The target is small ribosomal subunit protein bS6 from Candidatus Coatesbacteria: MRDYETTVVLSPELEADRLEAKLDGLRQLFGEGVEIKDQGVQKLAYPINHHTQARYLMVFHKNEPERIADIEAKLRLDESVIRFLTCRGE

The starting nanobody, numbered sequentially along its chain: DVQLVESGGGLVQPGGSLRLSCAASESIFSFFLMAWYRQGPGEQRELVAVISLRGRTEYADSVKGRFTISRDNAKNMVYLLMSNLRPEDTAVYYCNRGFFEPWGQGTQVTVSS

Here is the predicted structure of the unmutated complex.
């Protein structure tokens, strides 16, 4: 088990009930004890997939290093996830 | 209001070192990942290094082992220590709060003999 921080950049179009369902799905994906900080919708520094705004999530999680590739593969398939970045260094 | 000011660039010989600094607004700095990007002549802006809110780091393969990103949350500063510099590291270097506005003006690093 190691500590990770994953930045998740979400589509800005999610309404409140769909956003909460997305957050619950992310909690399940990252595992027990995950902490998600929602920093709200922010203006992107450059357009990504034609979006000029996106929701900025900071995800604090503990996982085995072997799980990270699977987690990121699932994020890559999620249409509402525009970008993600996992920081694993010490 | 978020402001980012990069400094510390300059002309340096190959193999040399530089330390870049980035000053950011207190309120934004405390809640966001910070990153260094660079843009070389005729190139697109590329991610160089990131440091998460809790201090975890990642690097582009081209700079791994040579560059070190750090942050001082008390001073709202991000640093990039660049060692063993090569001509291909020549670029304007920008700090940023990871994917989101604003951009600063950047600081020029030129590695030339």
């Amino acid at each position: 088990m190691r500590d990770y921080e994953t930045t998740v950049v979400l589509s800005p179009e999610l309404e409140a009930d769909r956003l909460e369902a997305k957050l619950d799905g992310l909690r399940q994906l990252f595992g027990e004890g995950v902490e998600i900080k929602d920093q709200g919708v922010q203006k992107l520094a450059y357009p990504i997939n034609h979006h000029t705004q996106a929701r900025y999530l900071m995800v604090f999680h503990k996982n085995e290093p072997e799980r990270i590739a699977d987690i990121e593969a699932k994020l890559r398939l999620d249409e509402s996830v525009i970008r993600f970045l996992t920081c694993r260094g010490e | 209001d978020v402001q980012l000011v990069e400094s510390g660039g300059g002309l340096v010989q190959p193999g040399g070192s530089l330390r870049l600094s980035c000053a950011a607004s207190e309120s934004i700095f405390s809640f966001f990942l910070m990153a260094w990007y660079r843009q070389g002549p005729g190139e697109q802006r590329e991610l160089v290094a990131v440091i998460s809110l809790r201090g975890r780091t990642e690097y582009a393969d081209s700079v791994k082992g040579r560059f070190t990103i750090s942050r001082d949350n008390a001073k709202n500063m991000v640093y990039l220590l660049m060692s063993n510099l090569r001509p291909e590291d020549t670029a304007v270097y920008y700090c940023n709060r990871g994917f989101f506005e604003p951009w600063g003006q950047g600081t020029q690093v030129t590695v030339s003999s």

All structures and binding changes described here were predicted by computation, not measured.

## Design 1: CDR1

Phe32Thr/Leu33Phe altered the starting nanobody, whose Phe32 rested on target Gln39 and Tyr56 and whose Leu33 backbone hydrogen-bonded to that tyrosine. The modeled complex suggested looser binding, so the start remained the current lead. No reliable pose emerged to explain the loss.

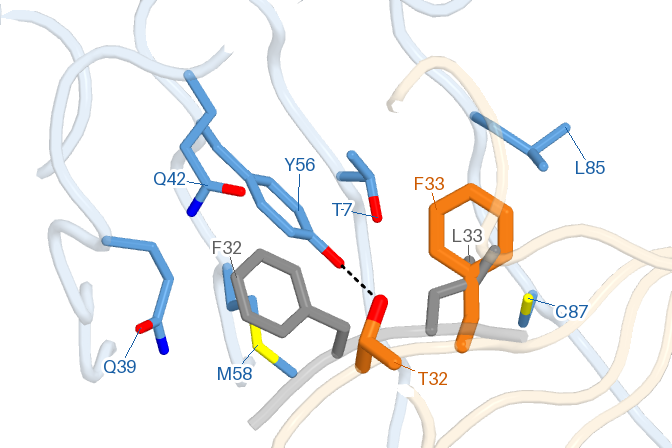
Phe32Thr/Leu33Phe near target Gln39, Tyr56 and Leu85, with old side chains gray, new ones orange and target residues blue. These views use one predicted model apiece and draw its polar contacts as dashes; some don't hold up in repeat predictions, and the text doesn't count them.

## Design 2: CDR1 and CDR3

Leu33Ile/Phe100Tyr changed Leu33 again, along with a ring that lay against target Val9, Gln42, Leu44, Ala54 and Tyr56. The prediction was greatly impaired binding. Without a dependable pose, neither the shifted branch nor the added hydroxyl could be blamed.

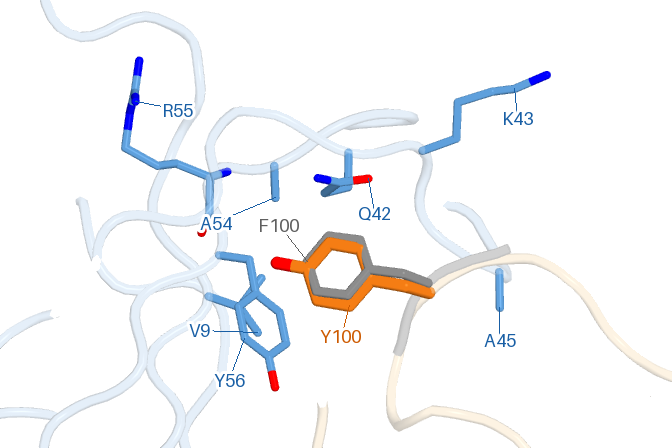
Phe100Tyr among target Val9, Gln42 and Tyr56.

## Design 3: CDR3

Arg97Lys/Gly98Gln replaced an arginine hydrogen-bonded to target Gln42 and a glycine that grazed target Tyr56. The variant was expected to bind far worse. Its placement was uncertain, leaving the cause unresolved.

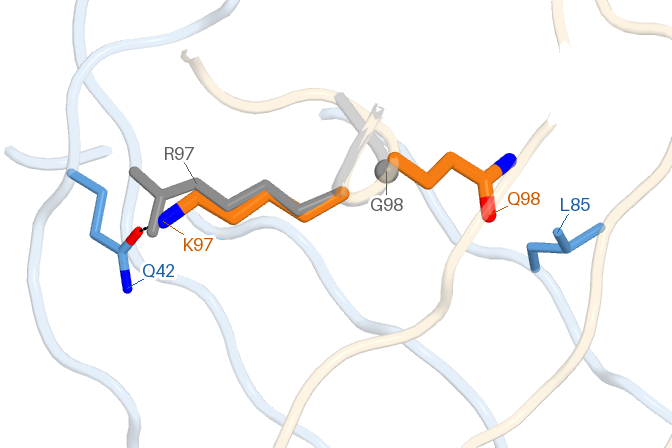
Arg97Lys/Gly98Gln with target Gln42 and Leu85.

## Design 4: CDR1 and CDR2

Phe32Ile/Arg56Phe removed the ring on target Gln39 and Tyr56, plus an arginine that touched target Asp3, Tyr4 and Cys87, holding Asp3 by a salt bridge and a hydrogen bond. In silico this looked like an upgrade, and it became the current lead.

Ile32 settled on target Lys37 and Met58. Phe56 spread across target Asp3, Tyr4, Glu5, Cys87, Arg88 and Gly89, while binder Arg54 moved its salt bridge from target Glu35 to Glu5. Broad packing across neighboring strands may have outweighed an exposed ion pair, though the swaps were not tested separately.

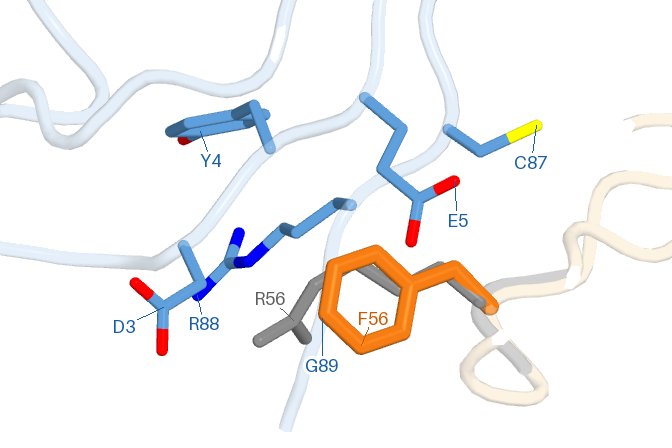
Arg56Phe against target Asp3 to Glu5 and Cys87 to Gly89.

## Design 5: CDR1 and CDR3

Ile32Tyr/Glu101Gly replaced the isoleucine on target Lys37 and Met58, and a glutamate that leaned on target Lys43 and shared a backbone hydrogen bond with it. The model suggested tighter binding, and both swaps entered the current lead.

Tyr32 returned an aromatic ring to target Gln39 and Tyr56, and binder Phe31 regained a backbone hydrogen bond to Gln39. Gly101 kept the bond to target Lys43, which needed no side chain. Either the restored ring or a more pliable CDR3 could have helped.

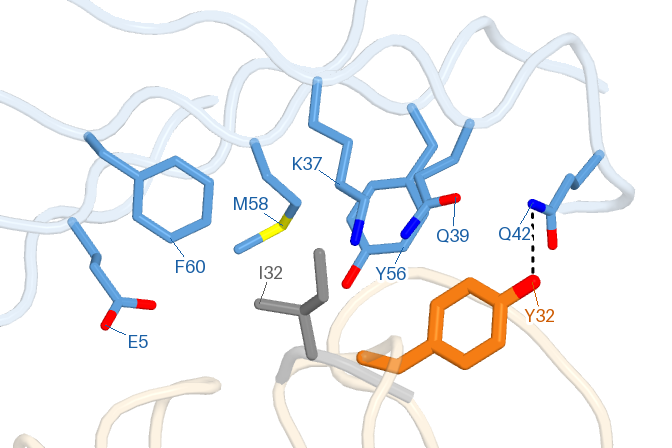
Ile32Tyr near target Gln39, Gln42 and Tyr56.

## Design 6: CDR1 and CDR3

Leu33Phe/Phe100Leu enlarged a leucine that now only brushed target Thr7, Tyr56, Leu85 and Cys87, and shrank the ring lying between target Val9 and Tyr56. The computed result was impaired binding.

Phe33 packed on target Thr7 and Leu85. Leu100 kept target Gln42, Leu44 and Tyr56 but lost Val9 and Ala54, and binder Arg97 lost its hydrogen bond to Gln42. The added packing apparently did not offset these losses.

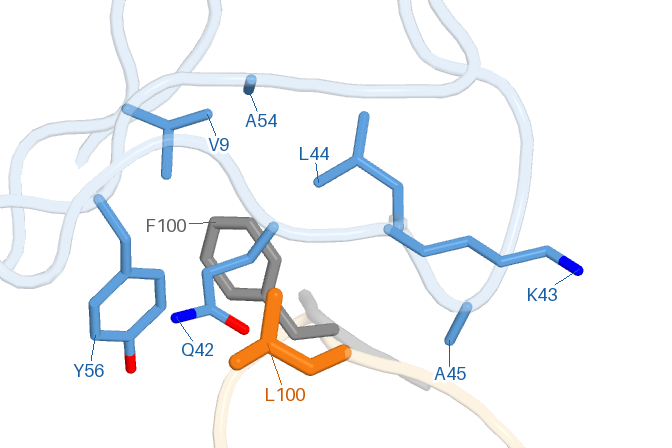
Phe100Leu near target Val9, Gln42, Leu44 and Tyr56.

## Design 7: CDR2 and CDR3

Leu53Ala/Gly98Leu trimmed a side chain resting on target Met58 and Phe60 and enlarged a glycine that skimmed target Ala45. The variant was predicted to bind much worse.

Ala53 kept only its backbone hydrogen bond to target Glu5. Leu98 reached target Leu85, while binder Phe99 lost both that residue and Thr7. The new leucine may have displaced a more useful neighbor.

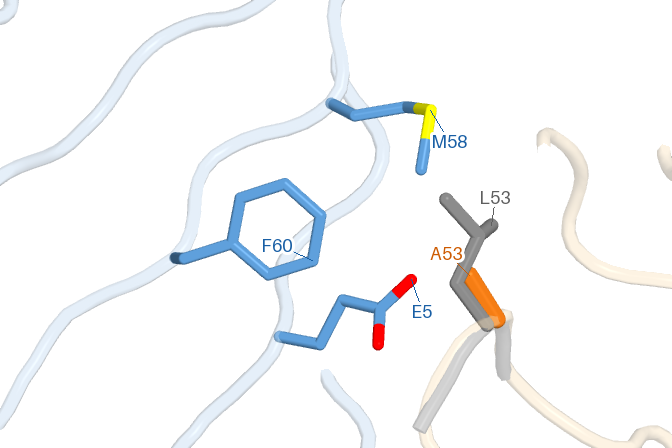
Leu53Ala with target Glu5, Met58 and Phe60.

## Design 8: CDR1 and CDR2

Tyr32His/Phe56Trp exchanged two rings, the first on target Gln39 and Tyr56, the second spanning target Asp3 to Glu5 and Cys87 to Gly89. Computationally, this was a steep downgrade.

His32 retained only target Tyr56, and Trp56 touched the same residues as phenylalanine had. The smaller, more polar histidine may have covered its site poorly, but a cost from tryptophan's bulk could not be excluded.

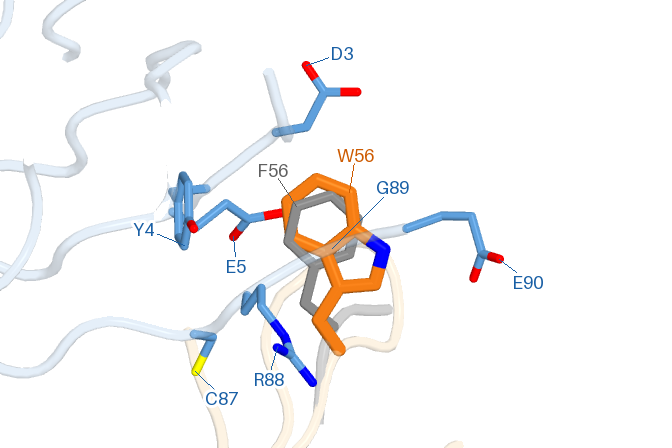
Phe56Trp beside target Asp3, Tyr4, Cys87 and Arg88.

## Design 9: CDR2

Leu53Asn/Phe56Arg put polar groups in place of the leucine on target Met58 and Phe60 and the ring between target Tyr4 and Cys87. The modeled complex pointed to much looser binding.

Arg56 recovered its salt bridge to target Asp3 but did not cover Tyr4 or Glu5. Asn53 kept leucine's contacts, setting an amide against nonpolar groups, and binder Arg54 came near the like-charged target Lys37. As in design 4, packing seemed to be worth more here than the ion pair.

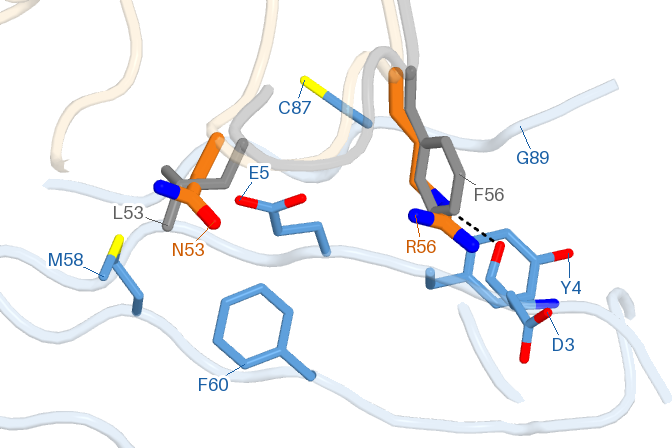
Leu53Asn/Phe56Arg near target Asp3, Glu5, Met58 and Phe60.

## Design 10: CDR2 and CDR3

Leu53Ala/Phe100Leu shortened the leucine on target Met58 and Phe60 and replaced the ring on target Val9, Gln42, Leu44, Ala54 and Tyr56. The model returned improved binding, making this the current lead.

Ala53 kept its backbone bond to target Glu5, Leu100 touched just target Gln42 and Tyr56, and binder Arg54 switched its salt bridge from target Glu5 back to Glu35. The reduced packing did not explain the gain. Both swaps had appeared in losing designs, so their effects probably depended on their partners.

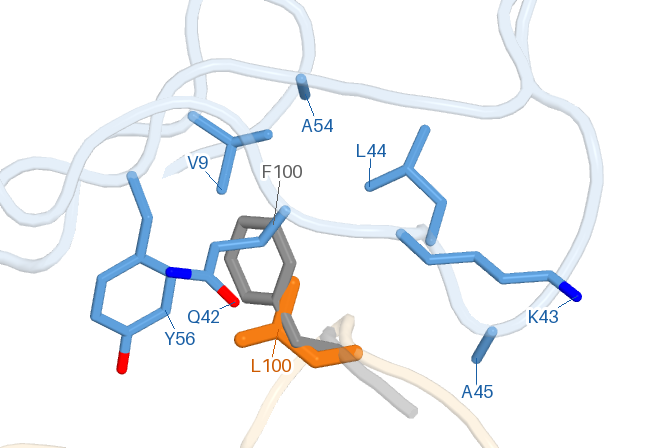
Phe100Leu with target Gln42, Leu44 and Tyr56.

## Design 11: CDR1

Phe31Asp/Leu33Phe changed two residues whose backbones hydrogen-bonded to target Gln39 and Tyr56, respectively. The variant was expected to bind worse.

Asp31 kept its bond and added a salt bridge to target Lys37. Phe33 packed on target Thr7 and Leu85 but lost the bond to Tyr56. An exposed charge pair, competing with water, may have been poor compensation.

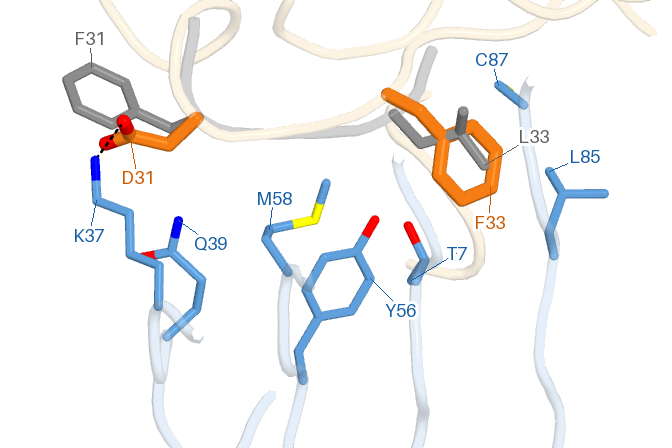
Phe31Asp/Leu33Phe near target Thr7, Lys37, Gln39 and Leu85.

## Design 12: CDR1 and CDR3

Leu33Phe/Gly98Leu enlarged two residues beside target Tyr56, one bonded to it through the backbone and the other in faint contact. In silico it looked like a wash, and the current lead stood.

Phe33 kept the bond while packing on target Glu5, Thr6, Thr7, Leu85 and Cys87. Leu98 also met Leu85, and binder Arg97 regained its bond to target Gln42. The extra contacts may have been offset by the cost of fitting in more bulk.

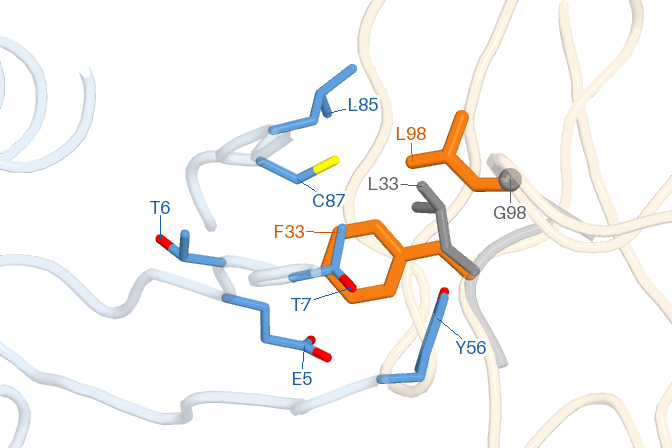
Leu33Phe/Gly98Leu near target Thr7, Tyr56, Leu85 and Cys87.

## Design 13: CDR2 and CDR3

Ser52Thr/Leu100Val replaced a serine that hydrogen-bonded to target Glu5 and touched Cys87, and the leucine on target Gln42 and Tyr56. The model suggested substantially looser binding.

Both new residues kept those contacts, but CDR1 lost its backbone bonds to target Gln39 and Tyr56 and its ring packing on Tyr56. Threonine and valine branch close to the backbone, which may have shifted how the loops sat.

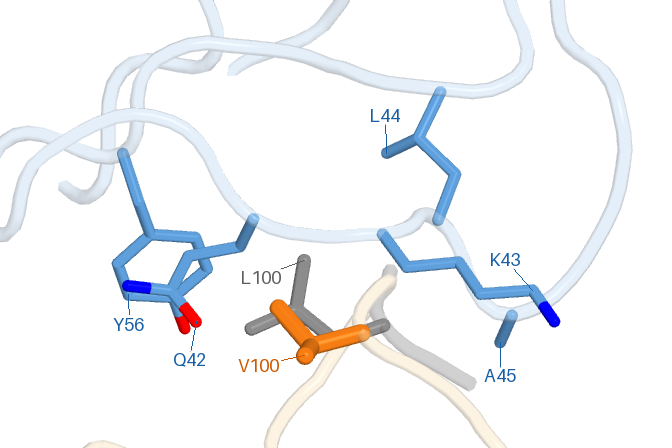
Leu100Val beside target Gln42 and Tyr56.

## Design 14: CDR1

Ser30Ala/Tyr32Met changed a serine at the fringe of target Met58 and a tyrosine that, in the current lead, hydrogen-bonded to target Gln42 and lay on Tyr56. The prediction was impaired binding.

Ala30 made no lasting contact. Met32 still touched target Tyr56 but lacked the Gln42 bond, and binder Leu33 lost its backbone bond. A flexible chain with no hydroxyl plausibly anchored CDR1 less well.

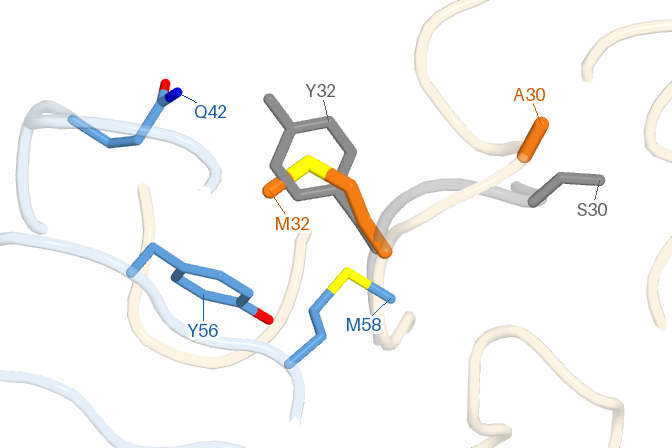
Ser30Ala/Tyr32Met near target Gln42, Tyr56 and Met58.

## Design 15: CDR1 and CDR3

Tyr32Phe/Gly101Glu removed the hydroxyl bonded to target Gln42 and restored a side chain to the glycine paired with target Lys43. The variant was predicted to bind far worse.

Phe32 packed on target Gln39 and Tyr56, and Glu101 leaned on target Lys43 without a salt bridge. The Gln42 bond and binder Leu33's backbone bond both disappeared. Together with design 5, this favored tyrosine and glycine as a pair, without showing which mattered more.

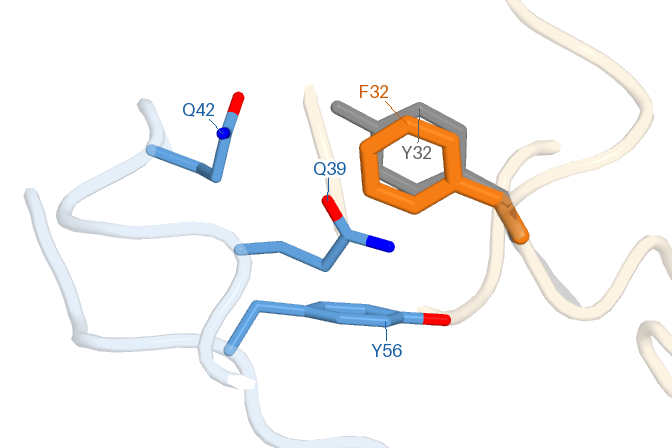
Tyr32Phe with target Gln39, Gln42 and Tyr56.

## Design 16: CDR1 and CDR2

Phe31Ala/Ala53Val changed residues that held target Gln39 and Glu5, respectively, through backbone hydrogen bonds. The computed comparison was about even, and neither swap was kept.

Both bonds survived, and Val53 added packing on target Met58 and Phe60. Binder Arg54 traded target Glu35 for Glu5, while binder Leu33 lost its backbone bond. Positions that bind through the backbone may tolerate different side chains, although opposing effects could also have canceled.

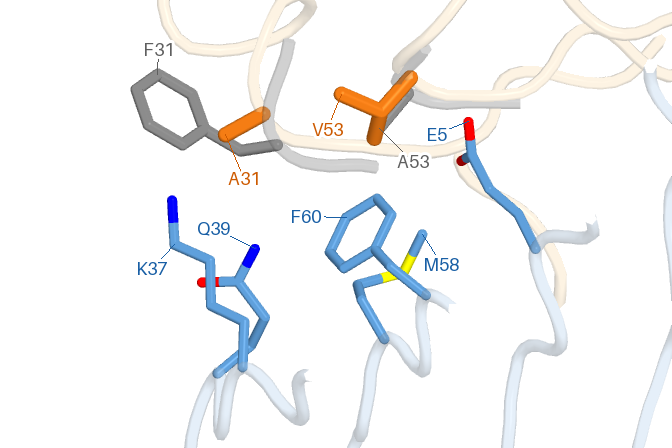
Phe31Ala/Ala53Val near target Glu5, Gln39, Met58 and Phe60.

## Design 17: CDR2 and CDR3

Arg54Ile/Gly98Thr replaced the glycine near target Tyr56 and an arginine that salt-bridged target Glu35, rested on Phe60 and bonded to Glu5 through its backbone. The modeled complex indicated much looser binding.

Ile54 kept all but the salt bridge, Thr98 gained nothing, and binder Phe56 slipped off target Glu5. Losing a positive charge between two glutamates was a likely cost, though threonine may also have constrained CDR3.

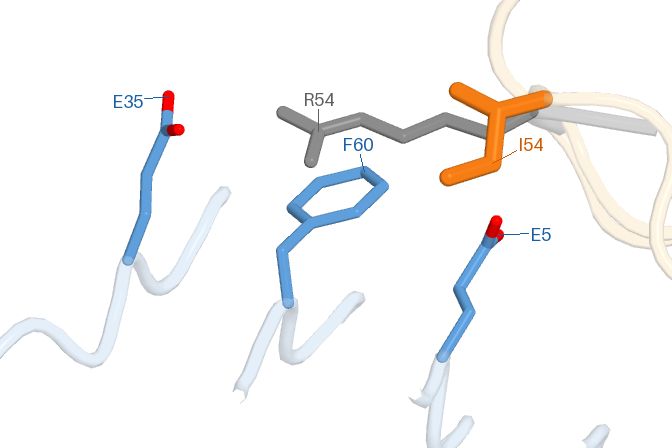
Arg54Ile among target Glu5, Glu35 and Phe60.

## Design 18: CDR1 and CDR3

Leu33Phe/Gly101Lys altered residues whose backbones bonded to target Tyr56 and Lys43, respectively. The model gave severely impaired binding.

Phe33 again traded its bond for packing on target Thr7 and Leu85, and binder Phe31 lost its bond to target Gln39. Lys101 kept its backbone bond and touched target Ala45. A positive charge near target Lys43, or simply the loss of glycine's flexibility, may have added to the penalty.

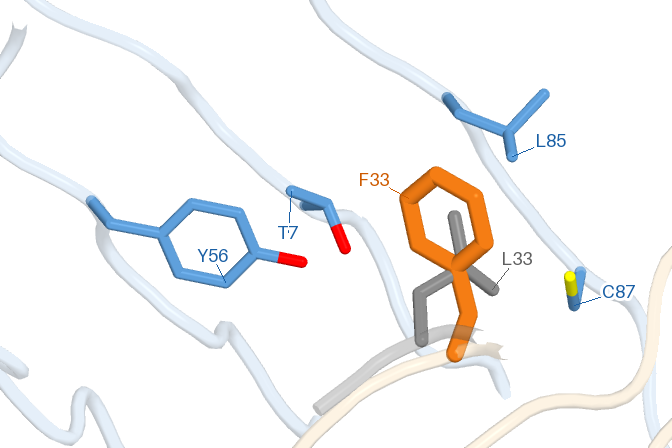
Leu33Phe near target Thr7, Tyr56 and Leu85.

## Design 19: CDR2

Arg54Lys/Phe56His replaced the arginine paired with target Glu35 and the ring bridging the target's Asp3 and Cys87 strands. The variant was expected to bind far worse.

Lys54 kept target Glu5 and Phe60 but made no salt bridge, suggesting that charge alone did not substitute for arginine's reach and shape. His56 covered only target Cys87, Arg88 and Gly89, and binder Leu33 lost its backbone bond. Any of these losses could have contributed.

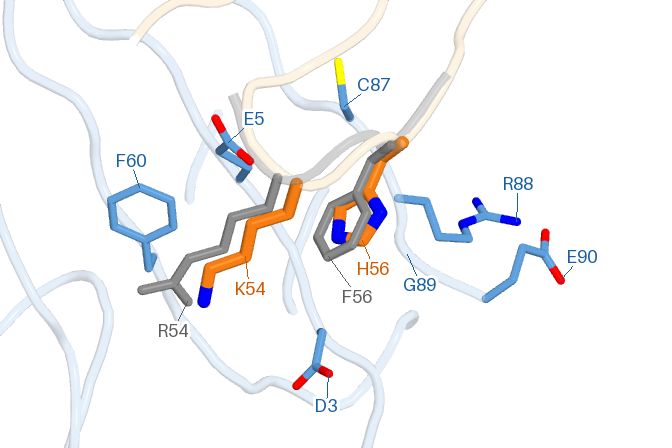
Arg54Lys/Phe56His near target Glu5, Phe60, Cys87 and Arg88.

## What the target wants

Design 10 was the best overall. It carried Phe32Tyr/Leu53Ala/Arg56Phe/Phe100Leu/Glu101Gly and was predicted, with a confident interface, to bind far better than the start.

Its sequence: DVQLVESGGGLVQPGGSLRLSCAASESIFSFYLMAWYRQGPGEQRELVAVISARGFTEYADSVKGRFTISRDNAKNMVYLLMSNLRPEDTAVYYCNRGFLGPWGQGTQVTVSS

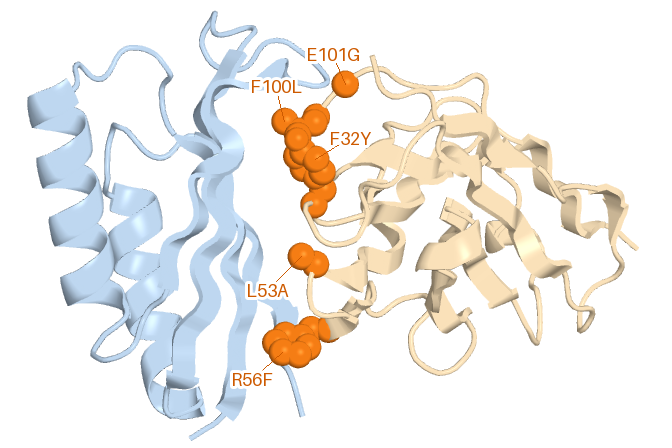
The final complex, with the target pale blue, the binder pale orange and side chains that differ from the start as orange spheres.

The predictions favored a binder that lay across the target's strands and held them with backbone hydrogen bonds: binder positions 31 and 33 to target Gln39 and Tyr56, positions 53 and 54 to Glu5, and positions 99 and 101 to Ala45 and Lys43.

In CDR2, they favored Phe56 spanning the target's Asp3 and Cys87 strands, Arg54 within reach of target Glu35 or Glu5, and Ser52 bonded to Glu5. Alanine sufficed at position 53. In CDR1, Tyr32 offered a ring for target Tyr56 and a hydroxyl for Gln42. In CDR3, the preferred arrangement was Leu100 on those same two residues, with glycine at 98 and 101. Binder Phe99, on target Thr7, Val9, Arg83 and Leu85, also carried the interface, as did Val50, Glu58 and Trp103, but none was varied.

The predictions argued against polar replacements at binder position 56, giving up Arg54 or Tyr32, combining branched residues at 52 and 100, and adding a charged side chain at 101. Extra bulk at 33 or 98 never produced a gain. Because every swap was tested with a partner, these preferences are firmer for combinations than for single residues.